Shaping an antibody Fv against a spore coat protein

A glutamate on one helix of a Bacillota spore coat protein is the landmark of this site: the starting antibody surrounds it with a heavy-chain loop, while the light chain lies further along the helical surface.

Target sequence: MQTTRANIKNIGKAEFMSLFHQYQGESLCSKKLSAYANQVQDPNLKNMISQMSSQCQDRANRLSSFLQEAGGSNLLS

Starting Fv: VH: EVQLQESGPSLVKPSQTLSLTCSVTGDSITSDFWSWIRKFPGNKLEYMGYIGALGSTSYHPSLKSRISITRDTSKNQYYLQLNSVTTEDTATYYCASGHGRVWGAGTTVTVSS VL: DIVLTQSPATLSVTPGDSVSLSCRASQSIDEQLHWYQQKSHESPRLLIKYAKYLESGIPSRFSGSGSGTDFTLSINSVETEDFGMYFCQQIYKLLTTFGGGTKLEIK

In silico complex, binder last:
């Protein structure tokens, strides 16, 4: 049987807002590390920081997909 | 390490239902959303749809009347059903994590009499 | 619906050439664009995430740029292993779409 958004129980408001704050934290992490990577001269360190930035963005996008599923896309766009 | 493996028939007759299984190891299917994608003989990719971490689904509009994506969290598997297939559904079918972070090897399905 | 237009459809080059592949979005998608390579009889391989981040294990001759609507995948000094299909994908919406692809082939 297919499960749809209409059949999923909402998570609690406190849980939703906690995950939303975590999403905001990961989004900020991505932006800050991208800016730091641009300032770094050493190519190995620059690559490491760039990878860390993209990992923050990966986590932010996974949180966003979960939050959209749980509460709808209008809260996150 | 996340790994995905497609399984199912390689030949399906027109008007039948195409049923495929994706077996996932290295991550829980409740931790992400999971995709079905197909490649047509002309090297065109079509994103078919996904099943989310909470079990909700979304489908490509051209497939909405015929497609169903389901899962079994106890087996860590998710499934594709495509009803009423025609020869135009001949393609290589892939399962993938998220939007395409990790892909299965793909399974070629031919729709032919 | 977000349409991705890739150009050119086919690009014929000699190994050692440097090339650029274009992907244009029908609306702004910020940097929410991925690039994939697919060789014959293989699954697509993620090359570039979020317009500019090189995926782990991908050679440094690949790079990506762009934001908003115009995106570029660049290959510095094409190698024989690079021939195949290249796709862009918008991930701005969860129901994602792919571009029509660019075939990179030997001249």
């Amino acid at each position: 049987m297919q499960t749809t958004r209409a059949n999923i129980k909402n998570i609690g408001k406190a849980e939703f807002m906690s995950l939303f704050h975590q999403y905001q934290g990961e989004s900020l992490c991505s932006k800050k590390l991208s800016a730091y990577a641009n300032q770094v001269q050493d190519p190995n360190l620059k690559n490491m920081i760039s990878q860390m930035s993209s990992q923050c963005q990966d986590r932010a996008n996974r949180l966003s997909s979960f939050l959209q599923e749980a509460g709808g896309s209008n809260l996150l766009s | 390490e996340v790994q995905l493996q497609e399984s199912g028939p390689s030949l399906v007759k027109p008007s039948q239902t195409l049923s495929l299984t994706c077996s996932v190891t290295g991550d829980s299917i409740t931790s992400d959303f999971w995709s079905w994608i197909r490649k047509f003989p002309g090297n065109k990719l079509e994103y078919m749809g996904y099943i989310g971490a909470l079990g909700s689904t979304s489908y490509h509009p051209s497939l909405k009347s015929r497609i169903s994506i389901t899962r079994d969290t106890s087996k860590n598997q998710y499934y594709l059903q495509l009803n009423s297939v025609t020869t135009e559904d001949t393609a290589t079918y892939y399962c993938a994590s998220g939007h395409g972070r990790v892909w299965g090897a793909g399974t070629t399905v031919t729709v032919s009499s | 619906d977000i349409v991705l237009t890739q150009s050119p459809a086919t690009l014929s080059v000699t190994p050692g050439d440097s090339v650029s592949l274009s992907c244009r979005a029908s609306q702004s998608i910020d940097e929410q664009l991925h690039w994939y390579q697919q060789k014959s009889h293989e699954s697509p391989r993620l090359l570039i995430k979020y317009a500019k981040y090189l995926e782990s294990g991908i050679p440094s001759r690949f790079s990506g740029s762009g934001s908003g609507t115009d995106f570029t995948l660049s290959i510095n000094s094409v190698e024989t292993e690079d021939f195949g299909m290249y796709f862009c994908q918008q991930i701005y919406k969860l129901l994602t779409t792919f571009g029509g692809g660019t075939k990179l082939e030997i001249k």

Every structure and binding outcome here is a computed prediction, with no experiment behind it. Antibody residues are marked HC (heavy chain) or LC (light chain) and numbered sequentially along each chain; unmarked residues, such as that glutamate, E69, belong to the target. Each round is compared with the parent sequence, the best design so far.

Round 1. HC G52 only grazes E69. Might HC G52K be expected to bind more poorly? Result: Yes, poorer binding is expected. The lysine packs against E69, but HC F33 and LC L94 lose S65. A long side chain here may displace its neighbours.

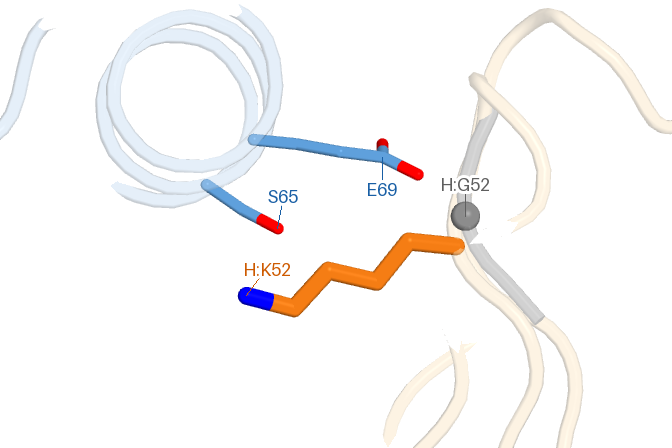
HC G52K near target S65 and E69, with the old side chain gray, the new one orange and target residues blue. Here and below, any dashes link polar atoms that lie close in one sampled model; the description keeps to bonds found in a majority of the models.

Round 2. Consider HC L54W/G55Q with LC K49Y. HC L54 packs against I8, F66, E69 and A70, both HC backbones hydrogen-bond to E69, and LC K49 forms a salt bridge with D58. Does this raise, lower or preserve predicted binding? Result: It lowers it sharply. No reliable pose emerges; crowding near E69 and removal of the salt bridge are both possible causes.

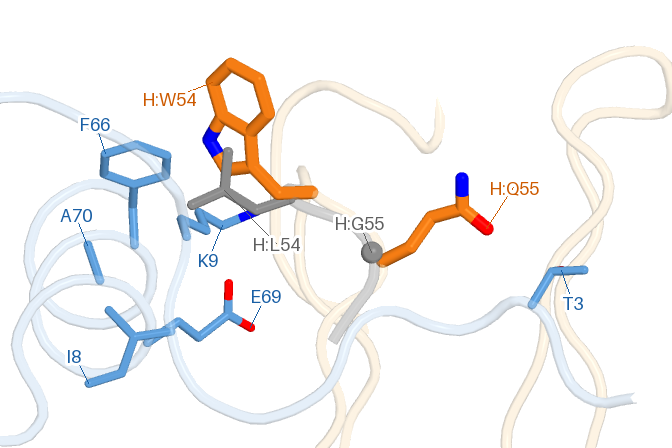
HC L54W/G55Q with target I8, F66, E69 and A70.

Round 3. HC S56 hydrogen-bonds to E69, LC Y50 to D58 and N61, and LC Y53 to S34 and S53. Does HC S56R with LC Y50F/Y53I make a better binder? Result: No, a worse one is predicted. The arginine holds E69 but approaches the like-charged K9. Both LC replacements keep some packing but lack hydroxyls, so lost hydrogen bonds may also contribute.

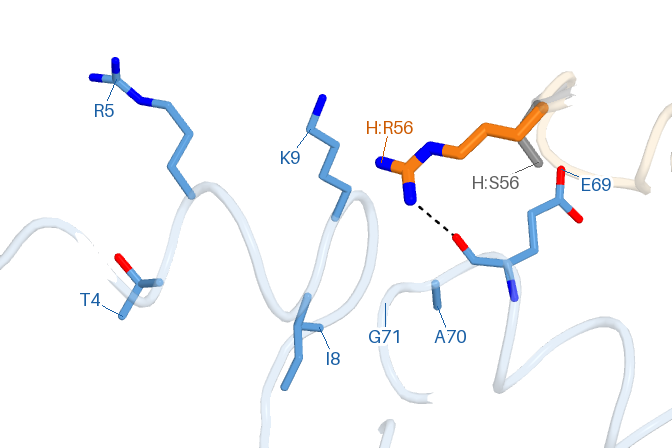
HC S56R with target K9 and E69.

Round 4. HC G55 and LC L54 make backbone hydrogen bonds to E69 and Q51 respectively, and LC K49 pairs with D58. Is HC G55H with LC K49V/L54Q an upgrade or a downgrade? Result: A large predicted downgrade. The model finds no dependable pose. As in round 2, HC G55 and LC K49 change together, so their effects cannot be separated.

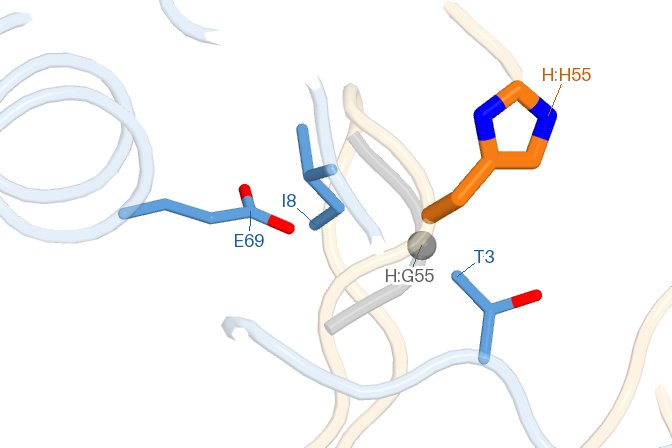
HC G55H laid onto the parent's pose, near target T3, I8 and E69.

Round 5. The HC A53 backbone hydrogen-bonds to E69, while HC S58 and HC G100 make no steady contact. Is HC A53I/S58G/G100T better, worse or the same? Result: Better, by prediction, and it becomes the parent sequence. The pose shifts: HC I53 reaches F66, HC F33 gains E69, and LC Y50 trades its hydrogen bond to N61 for packing. Covering the nonpolar F66 plausibly helps, but no substitution is tested alone.

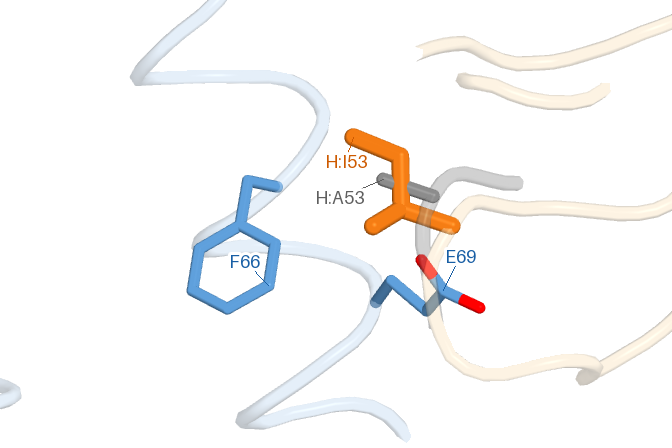
HC A53I with target F66 and E69.

Round 6. HC I53 and HC L54 both rest on F66; LC E55 has no steady partner. Would HC I53A/L54R with LC E55I be considered affinity-maturing? Result: No, it erodes predicted affinity. The alanine loses F66, and the arginine keeps F66 and E69 but loses A70. A charged group may suit this partly nonpolar patch poorly.

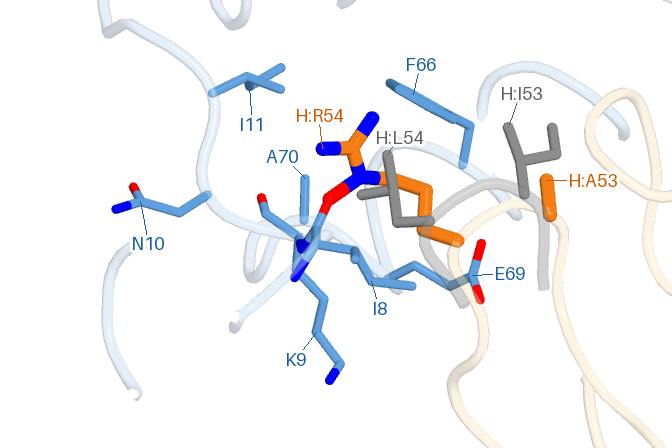
HC I53A/L54R with target I8, K9, F66, E69 and A70.

Round 7. HC G55 bonds to E69 through its backbone, LC Y92 brushes Q68, and LC L94 packs against S65, Q68 and E69. Might HC G55Y with LC Y92I/L94T be expected to bind more poorly? Result: Yes, weaker binding is predicted. HC Y55 keeps the backbone bond, LC I92 has no steady contact, and LC T94 exchanges packing for a hydrogen bond to Q68. New polar contacts apparently fail to compensate.

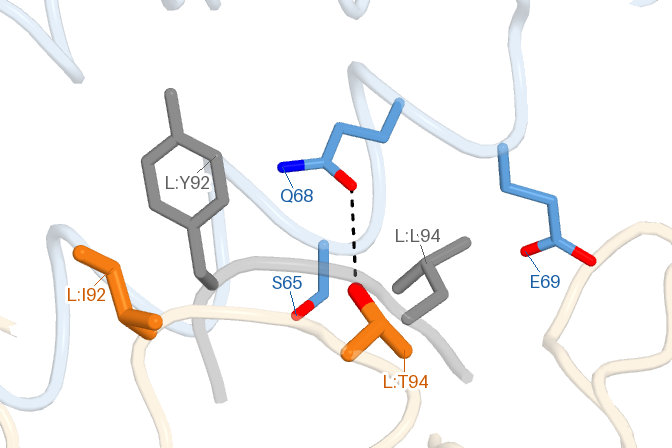
LC Y92I/L94T with target S65, Q68 and E69.

Round 8. Consider LC Y92D, where the tyrosine just brushes Q68. Does it raise, lower or preserve predicted binding? Result: It preserves it, and the parent stays. Aspartate touches Q68 just as lightly, suggesting a peripheral position.

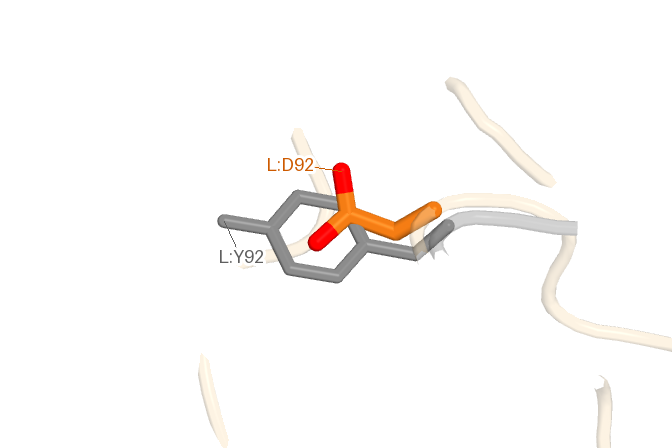
LC Y92D, with no target residue close enough to draw.

Round 9. HC F33 packs against S65, F66 and E69, HC L54 against F66, E69 and A70, and LC Y92 skims Q68. Does HC F33R/L54A with LC Y92F make a better binder? Result: No, a much worse one is predicted. Neither HC R33 nor LC F92 holds a contact, and HC A54 touches I8 and E69 but loses F66 and A70. Uncovering F66 is a likely cost.

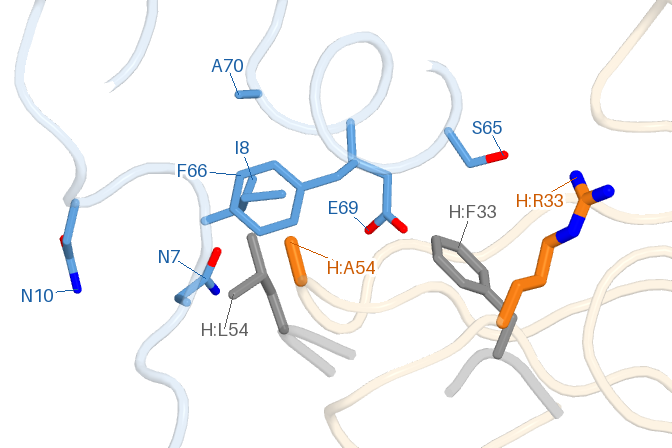
HC F33R/L54A with target I8, S65, F66, E69 and A70.

Round 10. HC G98 makes no steady target contact. Is HC G98K an upgrade or a downgrade? Result: A predicted upgrade, carried forward into the parent sequence. The lysine only grazes S65, but HC H99 now packs there and HC R101 forms a salt bridge with D58. The benefit seems indirect, perhaps from reshaping CDR-H3 by replacing a flexible glycine.

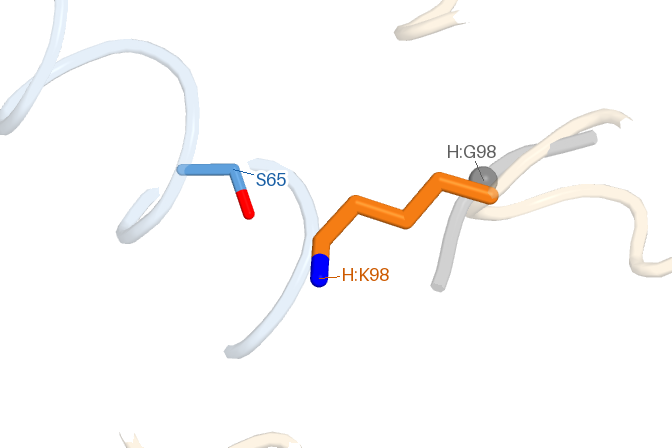
HC G98K with target S65.

Round 11. HC I29 has no steady contact, HC T100 skims R62, and LC I91 skims N61. Is HC I29V/T100S with LC I91V better, worse or the same? Result: About the same in the model, so the parent stays. These conservative trims leave their own contacts unchanged, though HC S31 loses its backbone bond to R62.

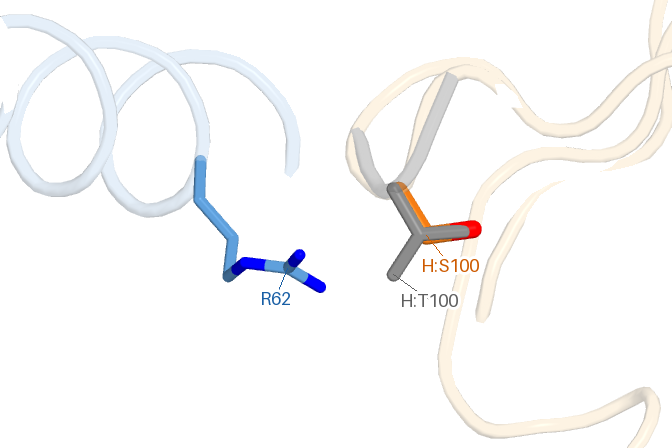
HC T100S with target R62.

Round 12. HC G52 grazes E69, HC L54 packs against K9, F66, E69 and A70, and LC Y53 lies on S50, S53 and S54. Would HC G52Y/L54I with LC Y53S count as affinity-maturing? Result: No, predicted affinity erodes severely. No trustworthy pose remains to explain it, though bulk at HC position 52 would fit the crowding inferred in round 1.

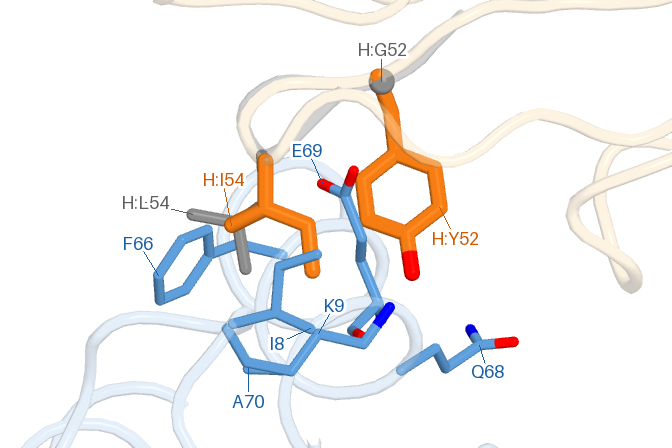
HC G52Y/L54I laid onto the parent's pose, near target I8, F66, E69 and A70.

Round 13. HC G52 and HC L54 sit beside E69 as before, and LC Y50 packs against Q57, D58 and N61, hydrogen-bonding to D58. Might HC G52A/L54V with LC Y50F be expected to bind more poorly? Result: Yes, far poorer binding is expected. The pose shifts, the valine loses F66 and its backbone bond to E69, and LC F50 retains only Q57. Small chemical changes probably loosen both chains at once.

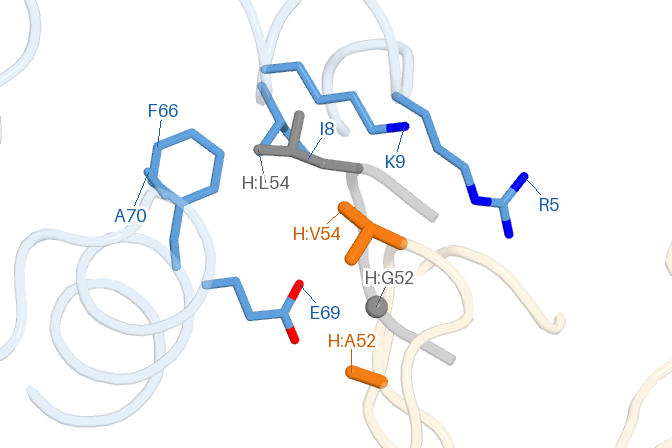
HC G52A/L54V with target I8, F66, E69 and A70.

Round 14. Consider HC I53A alone, where the isoleucine rests on F66. Does it raise, lower or preserve predicted binding? Result: It preserves it, and the parent is kept. The F66 contact goes, the backbone bond to E69 stays, and HC D32 gains a salt bridge with R62. Isoleucine is dispensable in this parent, which cautions against crediting it for round 5.

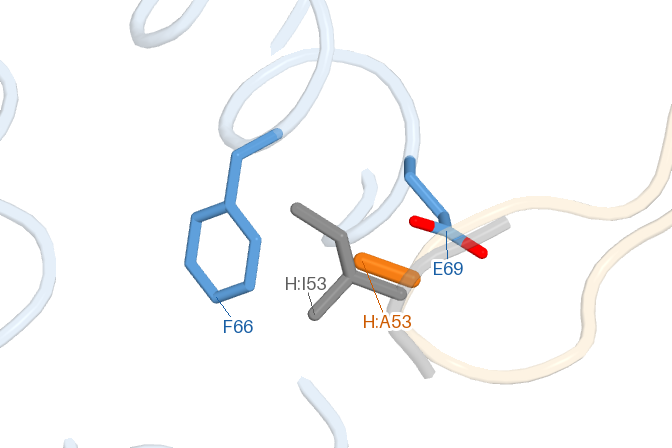
HC I53A with target F66 and E69.

Round 15. HC D32, HC K98 and LC I91 lightly touch R62, S65 and N61 respectively. Does HC D32E/K98G with LC I91V make a better binder? Result: No, a worse one is predicted. HC E32 forms a salt bridge with R62 and the LC V91 backbone bonds to N61, but HC H99 loses N61 and S65. Restoring glycine probably undoes the gain of round 10.

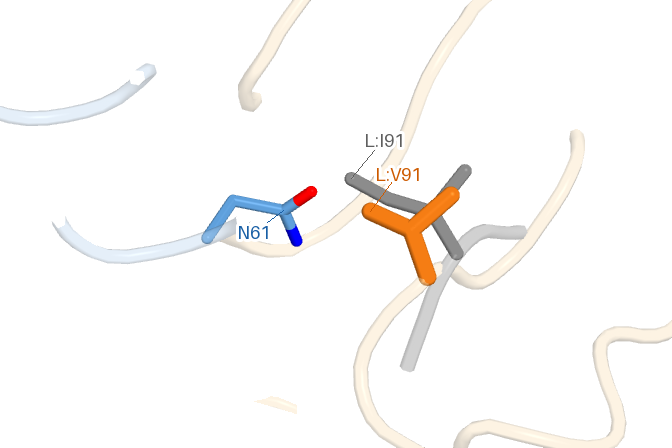
LC I91V with target N61.

Round 16. HC I53 rests on F66, LC E31 has no steady contact, and LC I91 skims N61. Is HC I53F with LC E31I/I91V an upgrade or a downgrade? Result: A predicted upgrade, and the new parent sequence. The phenylalanine spans R62, S65 and F66, LC I31 packs against Q57, and LC Q32 hydrogen-bonds to N61; the valine still only skims N61. Broader packing likely helps, though the credit cannot be divided.

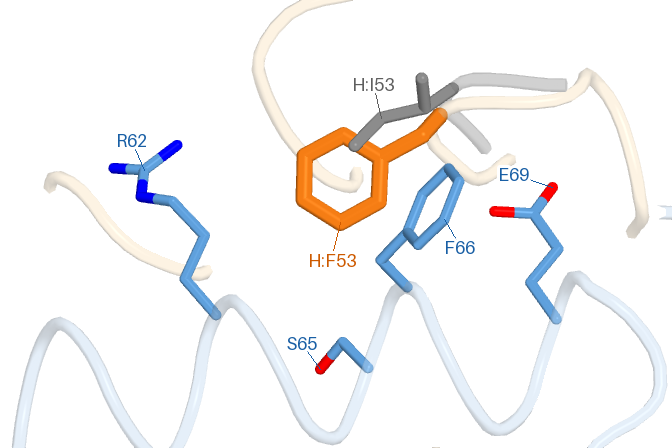
HC I53F with target R62, S65, F66 and E69.

Round 17. HC K98 grazes S65. Is HC K98R better, worse or the same? Result: About the same by prediction, so lysine stays. Arginine makes no steady contact, supporting an indirect role for this position.

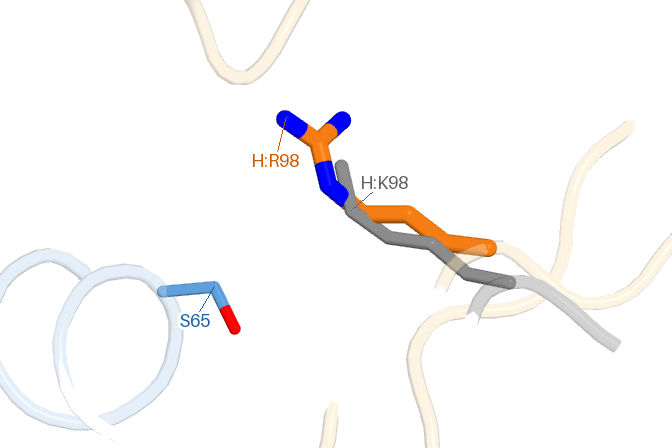
HC K98R with target S65.

The best design comes from round 16 and carries HC A53F/S58G/G98K/G100T and LC E31I/I91V. It is predicted to bind far better than the starting Fv, with a confidently modelled interface.

Final Fv: VH: EVQLQESGPSLVKPSQTLSLTCSVTGDSITSDFWSWIRKFPGNKLEYMGYIGFLGSTGYHPSLKSRISITRDTSKNQYYLQLNSVTTEDTATYYCASKHTRVWGAGTTVTVSS VL: DIVLTQSPATLSVTPGDSVSLSCRASQSIDIQLHWYQQKSHESPRLLIKYAKYLESGIPSRFSGSGSGTDFTLSINSVETEDFGMYFCQQVYKLLTTFGGGTKLEIK

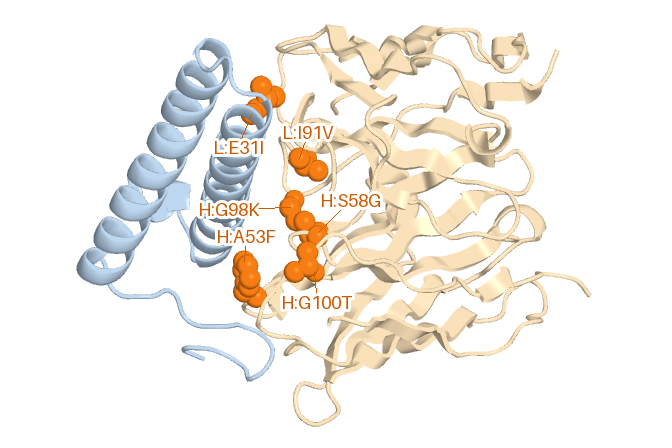
The final complex, with the target pale blue, the binder pale orange and side chains that differ from the start as orange spheres.

The predictions favor holding E69 with the backbone of HC positions 53 to 56 and the HC S56 hydroxyl. Around it, they favor aromatic and nonpolar cover for S65, F66 and A70 from HC F33, HC F53 and HC L54, with LC L94 against S65 and Q68. Lysine or arginine at HC position 98 appears to support CDR-H3, where HC H99 meets N61, R62 and S65 and HC R101 pairs with D58. Further along, the favored design uses LC Y50 and LC Y53 for both packing and hydrogen bonds, with LC I31 against Q57.

The models disfavor a lysine at HC position 52 and a return to glycine at HC position 98. Every variant replacing HC G52, HC L54, HC G55 or either of those LC tyrosines also fares worse, though mostly alongside other substitutions. A new salt bridge or hydrogen bond is no assurance of a predicted gain when existing packing is lost.